# Side-chain chemistry at the interface of a minibinder and a HicB family nuclease

The site on this target, a putative RNase H-like HicB family nuclease from Pseudomonadota, posed a problem of mixed chemistry. Its strands offered glycines and serines beside hydrophobic side chains, while the adjoining helix and loops carried many carboxylates. A binder had to cover the nonpolar surface while compensating any polar groups that it shielded from water.

Target sequence: MRYPIAIELGDEEHCYGVVVPDLPGCFSSGDSIDDAITNAHEAVMLHLESYLDQGLAFPKPLPIDEHRKNPEFDGWVWAMVSVDLSQLDDNVERVNITVPKRVLRVIDEGAKRAGENRSSFLAKAGLDAARVALEAAIK

Starting sequence of the 91-residue minibinder: MSEEKLIEFLKEFFENRSEGIEEIKELASKFSPKEKEYVEDNFEKVEKEYEKGNEEKAEKYLKALVNQIRFFFKLKDTSELFEMLLKFLKQ

Computed backbone of the complex, before any changes:
């Protein structure tokens, strides 16, 4: 899962600033573009851990092209932060599941194409499905 | 943490830099209600992790908080801000 970040370029007197448009309240900064991306990645991971602690679904990221329509970001630089669910907390729980061999092969192929391991892919897919179900039950 | 504690911390930080009276007024007045809410939320997470004894995680939240304040005020050097926040939390 990836979240776009908007980076306001810094200079000799100002830091680089970061806004994560799809995560309200998630901001960061840095001394360079690379530093800002590194700091933003940690800020995003901490922010999403807070969502998990509260039992909230992760906000769905929008494409950069949608966010670029907001003139607030004119002149800003865009990057992507990849979220790996296996990195989201020391308190991971081991679970055993039984999956039909054909289904598991498809899952593993999908994970490979997404650049993820099996556990991260399954956790993301399950979270996305849970988000949809929870939203439907409310209404 | 109350808004008063955060404002007091910012005043102390700028006073220790000696000539920041006008900067303290300007900085304290620059937090929008939304920005105050975001800063307080992160500060609360830092406090909670320290209360649990999770110093390493509390420090990660503190770094995120400093970077957030740095962005809001476009600050270049935040090493002193980080150390003052850390000292303030350990009281």
């Amino acid at each position: 899962m990836r979240y776009p970040i908007a980076i306001e370029l810094g200079d000799e007197e100002h830091c680089y600033g970061v806004v994560v448009p799809d995560l309200p309240g998630c901001f960061s900064s840095g001394d360079s573009i690379d530093d800002a991306i590194t700091n933003a990645h940690e800020a995003v991971m901490l922010h999403l851990e807070s969502y998990l602690d509260q039992g909230l679904a992760f906000p769905k990221p929008l494409p950069i092209d949608e966010h670029r329509k907001n003139p607030e970001f004119d002149g800003w630089v865009w990057a992507m932060v990849s979220v790996d669910l296996s990195q989201l907390d020391d308190n991971v729980e081991r679970v055993n599941i039984t999956v039909p061999k054909r289904v598991l092969r498809v899952i593993d192929e999908g994970a490979k194409r997404a650049g993820e391991n099996r556990s991260s892919f399954l956790a993301k897919a399950g979270l996305d499905a849970a988000r949809v179900a929870l939203e439907a039950a409310i209404k | 943490m109350s808004e008063e504690k955060l404002i007091e911390f910012l005043k102390e930080f700028f006073e220790n830099r000696s000539e920041g009276i006008e900067e303290i007024k300007e900085l304290a007045s620059k937090f929008s209600p939304k920005e105050k809410e975001y800063v307080e939320d992160n500060f609360e997470k830092v406090e909670k992790e320290y209360e649990k004894g999770n110093e390493e995680k509390a420090e990660k939240y503190l770094k995120a908080l400093v970077n957030q304040i740095r962005f809001f005020f476009k600050l270049k050097d935040t090493s002193e801000l980080f150390e003052m926040l850390l000292k303030f939390l350990k009281q």

All structures and outcomes were computed, and none was confirmed by experiment. Each mutant was built on, and compared with, the best design up to that point, called the reference.

## The fourth helix against the target's strands and helix

The first mutant carried arginine in place of Asn67, a residue of the binder's fourth helix that lay against target Ser28 and hydrogen-bonded to target Ser29. Predicted binding was stronger than in the starting design, and this mutant became the reference. The arginine kept the Ser28 contact and the backbone hydrogen bond to Ser29, and also reached the target's helix, meeting Asn39 and forming a salt bridge with Glu42. Its length and charge probably let it engage strand and helix together.

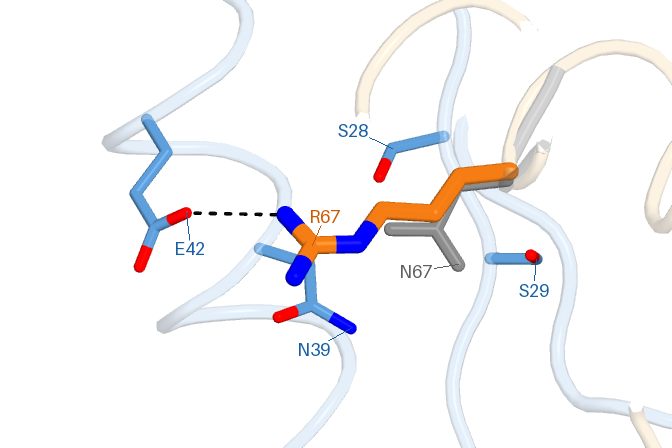
Arginine (orange) in place of Asn67 (gray), with target Ser28, Ser29, Asn39 and Glu42 in blue. Dashes in these pictures mark polar contacts in a single prediction; a bond that most other predictions lack is treated as absent in the text.

Glutamine in place of Arg67 altered the side chain that now spanned that strand and helix. The edit was expected to weaken binding. Glutamine hydrogen-bonded to target Ser29 but lost target Asn39 and Glu42, which suggested that contact with the strand alone was worth less.

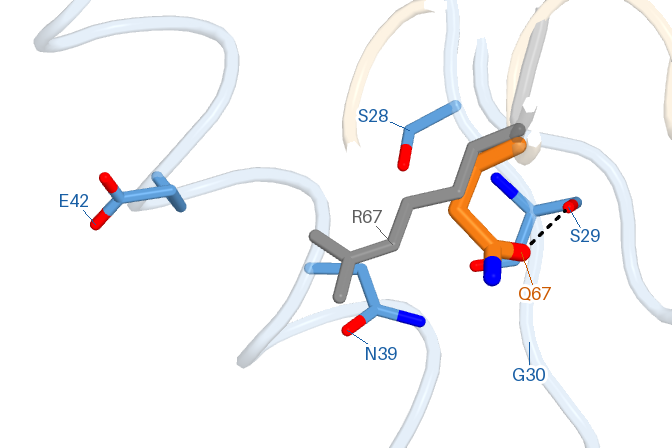
Glutamine in place of Arg67, with target Ser28, Ser29, Asn39 and Glu42.

One turn along the helix, tyrosine was put in place of Arg70, which rested on target Cys15 and Ser29 and paired with target Asp31. The change hurt predicted binding. The ring only grazed Cys15 and Ser29, and the salt bridge was gone, so both packing and charge pairing probably suffered.

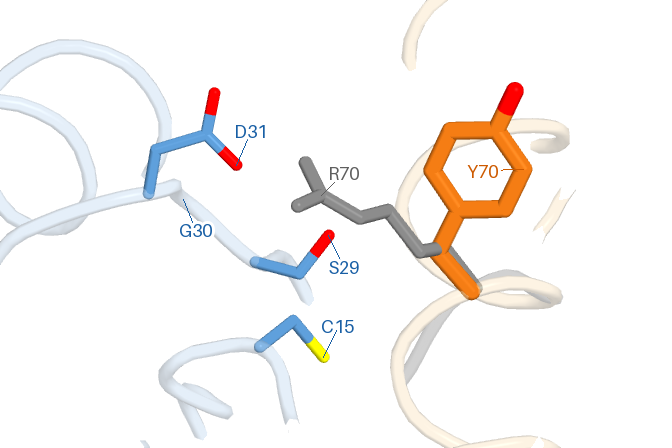
Tyrosine in place of Arg70, with target Cys15, Ser29 and Asp31.

Leucine in place of Phe71 changed a side chain that covered target Gly17, Val19, Phe27 and Trp76. In the prediction, this mutant looked about as good a binder as the reference, and the edit was not retained. Leucine touched only Gly17 and Phe27, where nonpolar contact was apparently sufficient.

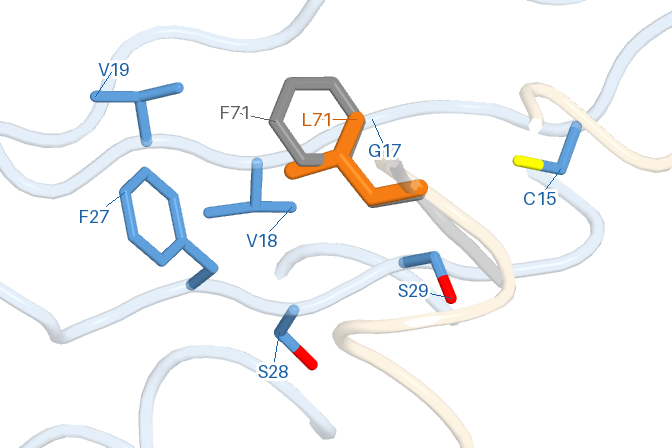
Leucine in place of Phe71, with target Gly17, Val19 and Phe27.

Earlier in the same helix, leucine was put in place of Lys60, which lay against target Leu46 and formed a salt bridge with target Asp90. Modelled binding was about as strong as in the reference, which kept its lysine. Leucine preserved the Leu46 contact without the salt bridge, suggesting that this ion pair was dispensable.

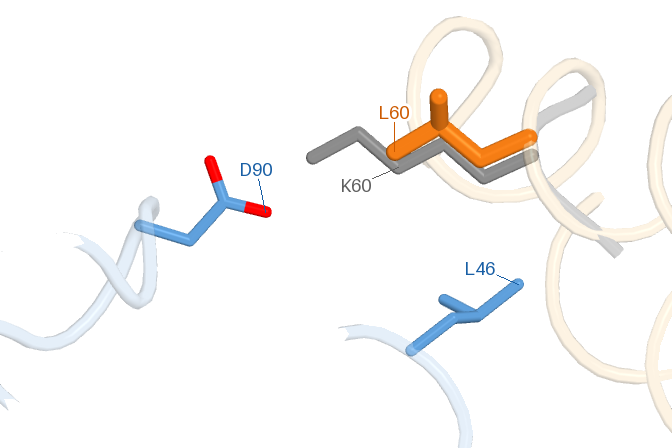
Leucine in place of Lys60, with target Leu46 and Asp90.

Glutamine in place of Arg70 put a neutral amide where the arginine had paired with target Asp31. This edit was predicted to weaken binding. Glutamine still met target Cys15 and Ser29 and hydrogen-bonded to Ser29 and Asp31, although the backbone bond between binder Leu75 and target Cys15 was lost. Together with the tyrosine result, this implied that Asp31 was better served by a positive charge.

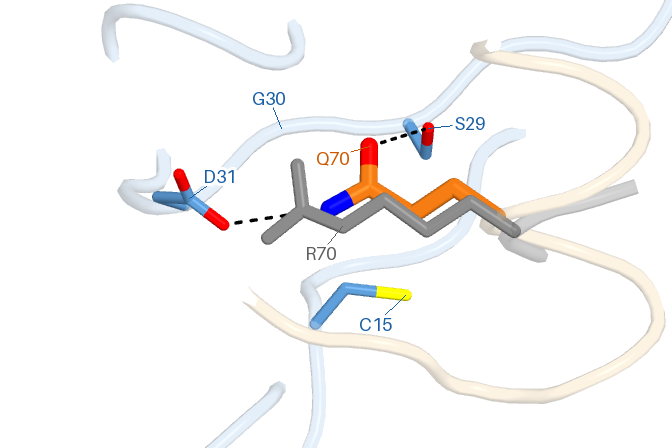
Glutamine in place of Arg70, with target Cys15, Ser29 and Asp31.

Tyrosine in place of Lys60 brought a ring to the position facing target Leu46 and Asp90. The change hurt computed binding severely. Tyrosine still touched Leu46, but elsewhere binder Lys57, Arg67 and Leu75 lost their respective contacts with target Asp53, Ser28 and Cys15. Since leucine had been tolerated, the missing charge was an unlikely cause, and the bulky ring may instead have shifted how the binder sat.

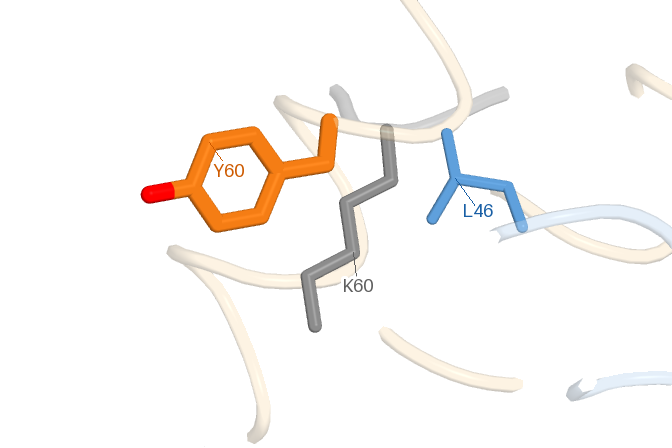
Tyrosine in place of Lys60 beside target Leu46, with the earlier binder superimposed on the new pose.

Threonine was then put in place of Arg67, the partner of target Ser28, Ser29, Asn39 and Glu42. The modelled mutant looked like a far worse binder than the reference. Threonine retained only Ser28, losing even the backbone bond to Ser29, and a new salt bridge from binder Lys63 to target Glu42 did not compensate. Its short reach, and perhaps the poor fit of a beta-branched residue in a helix, could explain the large loss.

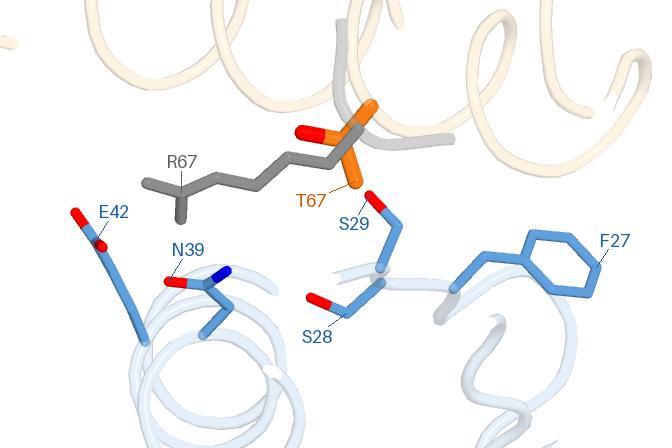
Threonine in place of Arg67, with target Ser28, Ser29, Asn39 and Glu42.

## The strand face and its borders

Arginine was put in place of Gln68, a fourth-helix residue that leaned on target Phe27. Predicted binding was weaker than in the reference. The arginine kept that contact and added a hydrogen bond to the backbone of target Gly25, so the contacts did not explain the loss.

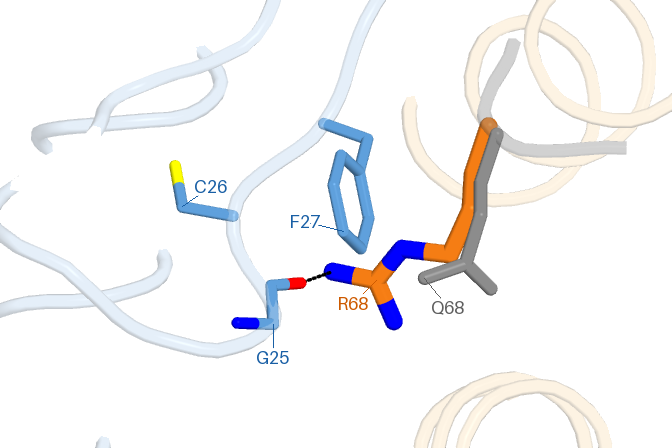
Arginine in place of Gln68, with target Gly25, Cys26 and Phe27.

In the loop after the fourth helix, arginine was put in place of Leu75, whose backbone hydrogen-bonded to that of target Cys15. The edit was expected to weaken binding. The bond disappeared, and arginine merely brushed target Glu13, His14 and Cys15. Leucine may have helped to hold the loop in position for backbone pairing.

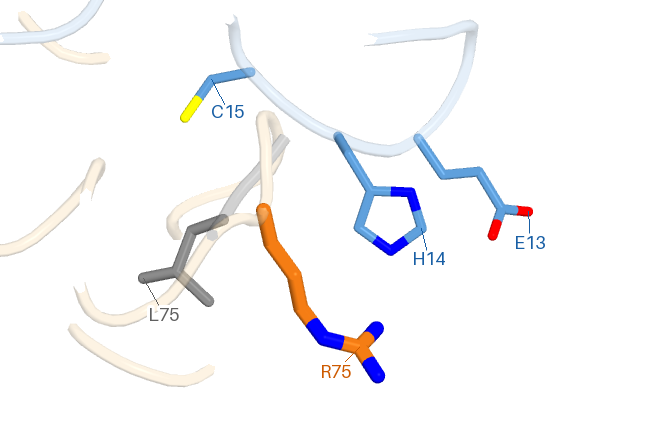
Arginine in place of Leu75, with target Glu13, His14 and Cys15.

Glutamate in place of Arg67 reversed the charge that had paired with target Glu42. The change hurt modelled binding. Like glutamine, glutamate held on to target Ser28 and Ser29 but lost the target's helix. Their similar outcomes pointed more to the missing arginine contacts than to added repulsion.

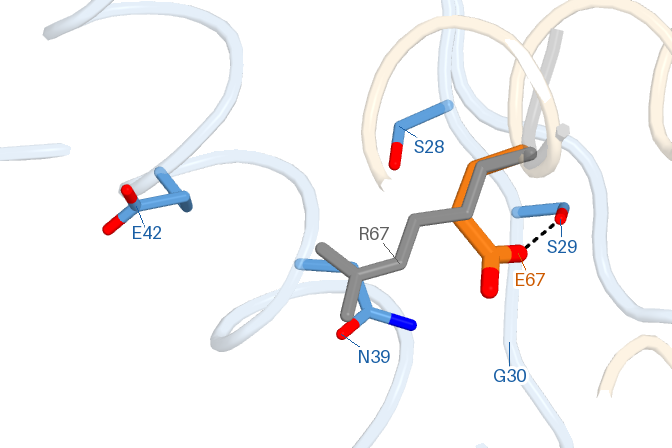
Glutamate in place of Arg67, with target Ser28, Ser29, Asn39 and Glu42.

Threonine in place of Phe71 introduced a small polar residue where the ring had met target Gly17, Val19, Phe27 and Trp76. This mutant was predicted to be a worse binder than the reference. Of those partners it kept only Gly17, while gaining a hydrogen bond to the backbone of target Ser28. Comparison with leucine suggested that the position needed enough nonpolar bulk to reach target Phe27.

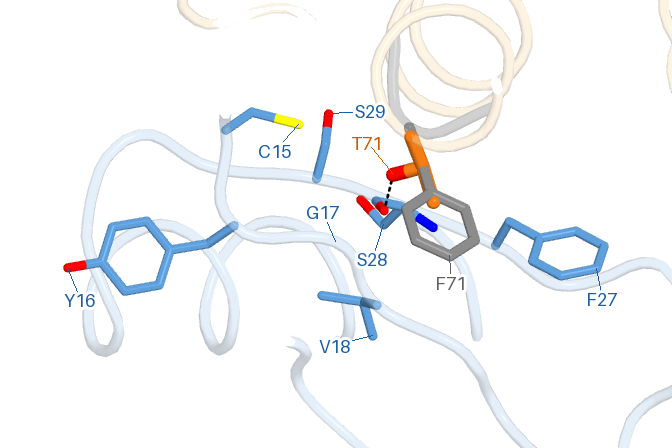
Threonine in place of Phe71, with target Gly17, Phe27 and Ser28.

Opposite the target's helix, arginine was put in place of Tyr61, which rested on target Leu46. Computed binding was about as strong as in the reference, and the edit was not carried forward. Arginine kept Leu46 and added a salt bridge to target Glu49 and a hydrogen bond to target Ser50. These gains may have been offset, since binder Lys57 and Leu75 lost their links to target Asp53 and Cys15.

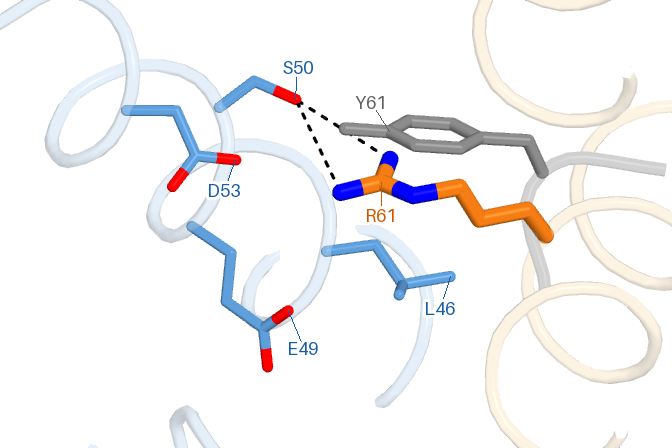
Arginine in place of Tyr61, with target Leu46, Glu49, Ser50 and Asp53.

Serine in place of Gln68 shortened a side chain that lay on target Phe27. The edit was predicted to weaken binding. Serine scarcely reached the ring, so lost packing was a plausible cause. Because the longer arginine had also fared worse, glutamine's intermediate size or neutral amide may have suited this position.

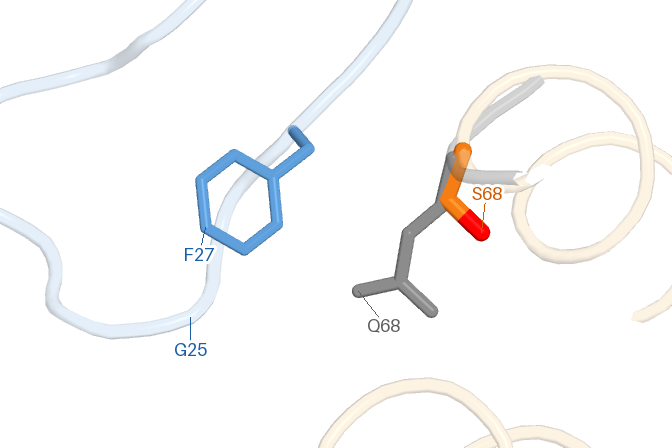
Serine in place of Gln68, with target Gly25 and Phe27.

Leucine was put in place of Phe72, another fourth-helix neighbour of target Phe27. The change was roughly neutral for predicted binding, and the reference stood. Leucine maintained the contact, which apparently did not require an aromatic partner.

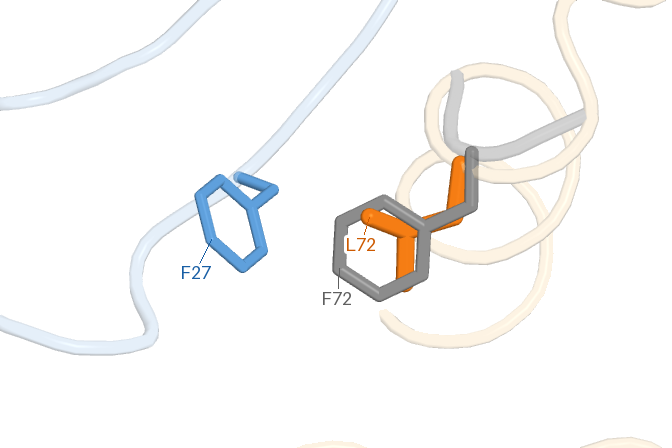
Leucine in place of Phe72, with target Phe27.

## The flanking helices and the centre of the interface

In the binder's third helix, arginine was put in place of Glu35, which had no persistent contact with the target. The modelled mutant looked like a better binder and became the reference, now carrying both Arg35 and Arg67. Arg35 made no lasting contact either, so direct interactions did not explain the gain. The charge reversal may have improved long-range attraction to the acidic target.

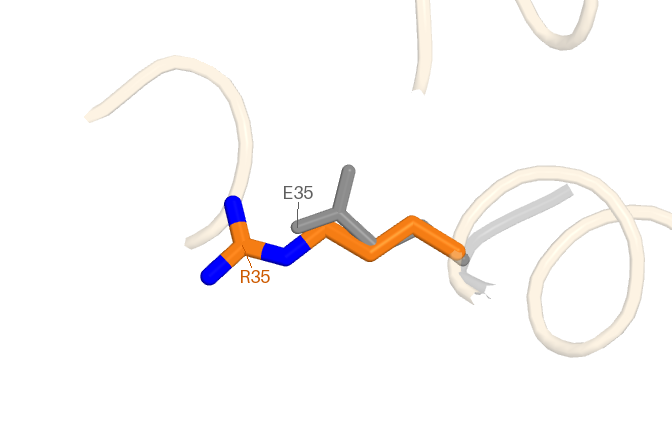
Arginine in place of Glu35, with no target residue near enough to be shown.

In the fifth helix, valine was put in place of Thr78, which also lacked a stable target partner. Predicted binding was weaker than in the new reference. Valine found no partner, and binder Lys74 and Lys76 actually gained contacts around target His14, leaving the loss unexplained. The threonine hydroxyl may have supported the local fold.

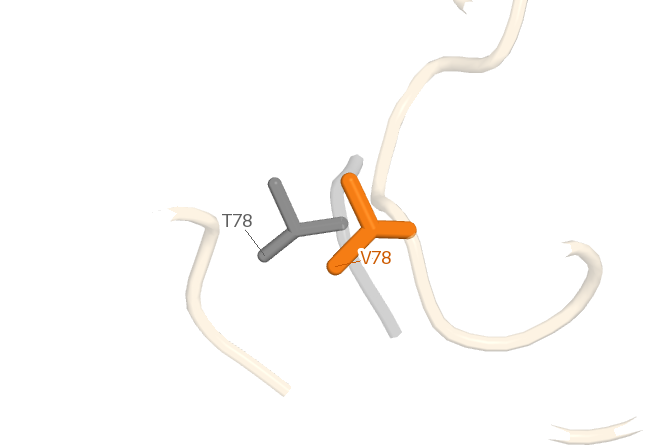
Valine in place of Thr78, with no target residue near enough to be shown.

Phenylalanine was put in place of Arg67, which in this reference hydrogen-bonded to target Asn39 as well as pairing with target Glu42. The edit was expected to weaken binding greatly. The ring touched target Ser28 and Asn39, and the backbone bond to target Ser29 survived, but the polar side-chain interactions were lost, as was the bond from binder Leu75 to target Cys15. Binder Lys63 again paired with Glu42 without compensating. Bulk alone seemed no substitute for a flexible, charged side chain.

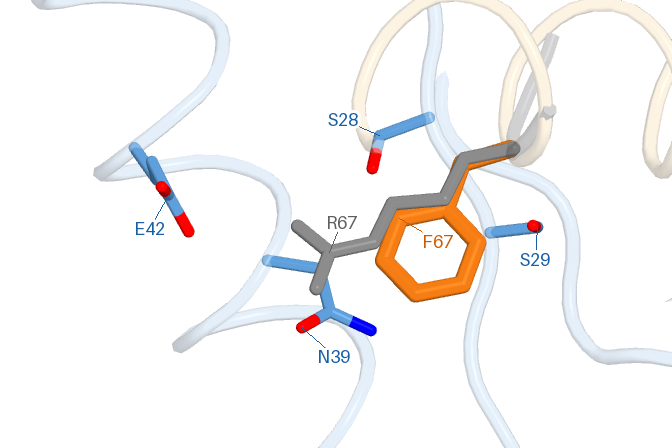
Phenylalanine in place of Arg67, with target Ser28, Ser29, Asn39 and Glu42.

Methionine was put in place of Lys48, a third-helix residue without sustained target contact. The change hurt computed binding severely. Methionine likewise stayed clear of the target, and the contacts offered no explanation. Removing a positive charge might have reduced electrostatic attraction, consistent with the result at binder position 35, though an effect on the binder's fold was also possible.

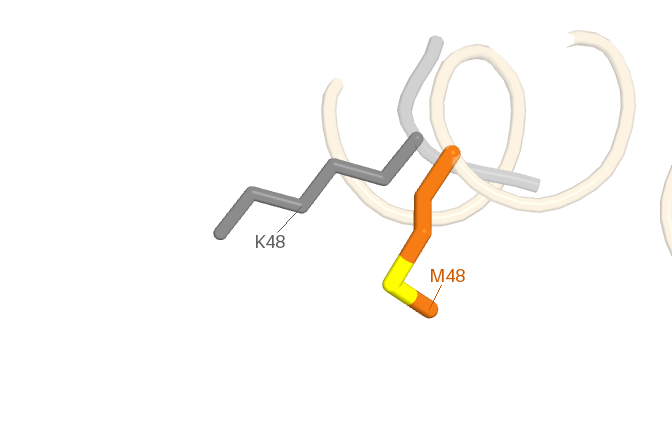
Methionine in place of Lys48, with no target residue near enough to be shown.

## The interface as a whole

The best design carried arginine in place of Glu35 and arginine in place of Asn67. Its predicted binding was far better than that of the starting design, and its interface was modelled with confidence.

Final sequence: MSEEKLIEFLKEFFENRSEGIEEIKELASKFSPKRKEYVEDNFEKVEKEYEKGNEEKAEKYLKALVRQIRFFFKLKDTSELFEMLLKFLKQ

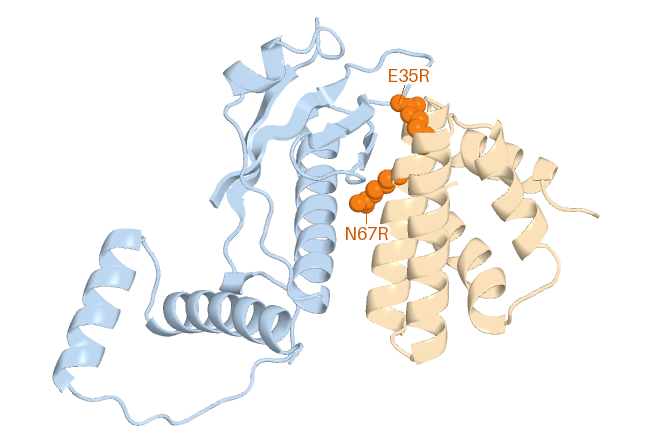
The final complex, with the target pale blue, the binder pale orange, and binder Arg35 and Arg67 as orange spheres.

The predictions favored a fourth helix that combined well-placed positive charges with nonpolar packing. Arginine outperformed every alternative tried at binder position 67, where it linked the target's strand to Asn39 and Glu42, and at position 70, opposite target Asp31. Around target Phe27, they favored glutamine at binder position 68 and accepted either phenylalanine or leucine at 71 and 72. Against target Leu46, binder position 60 accepted lysine or leucine, and position 61 tyrosine or arginine. Outside this helix, they favored keeping the binder's Leu75 and Thr78, and having positive residues at 35 and 48.

The largest predicted losses came from threonine or phenylalanine at binder position 67, tyrosine at 60 and methionine at 48, and small polar residues at 68 and 71 were also disfavored. Despite the target's acidity, added positive charge was no general remedy, since arginine at 68 or 75 weakened predicted binding.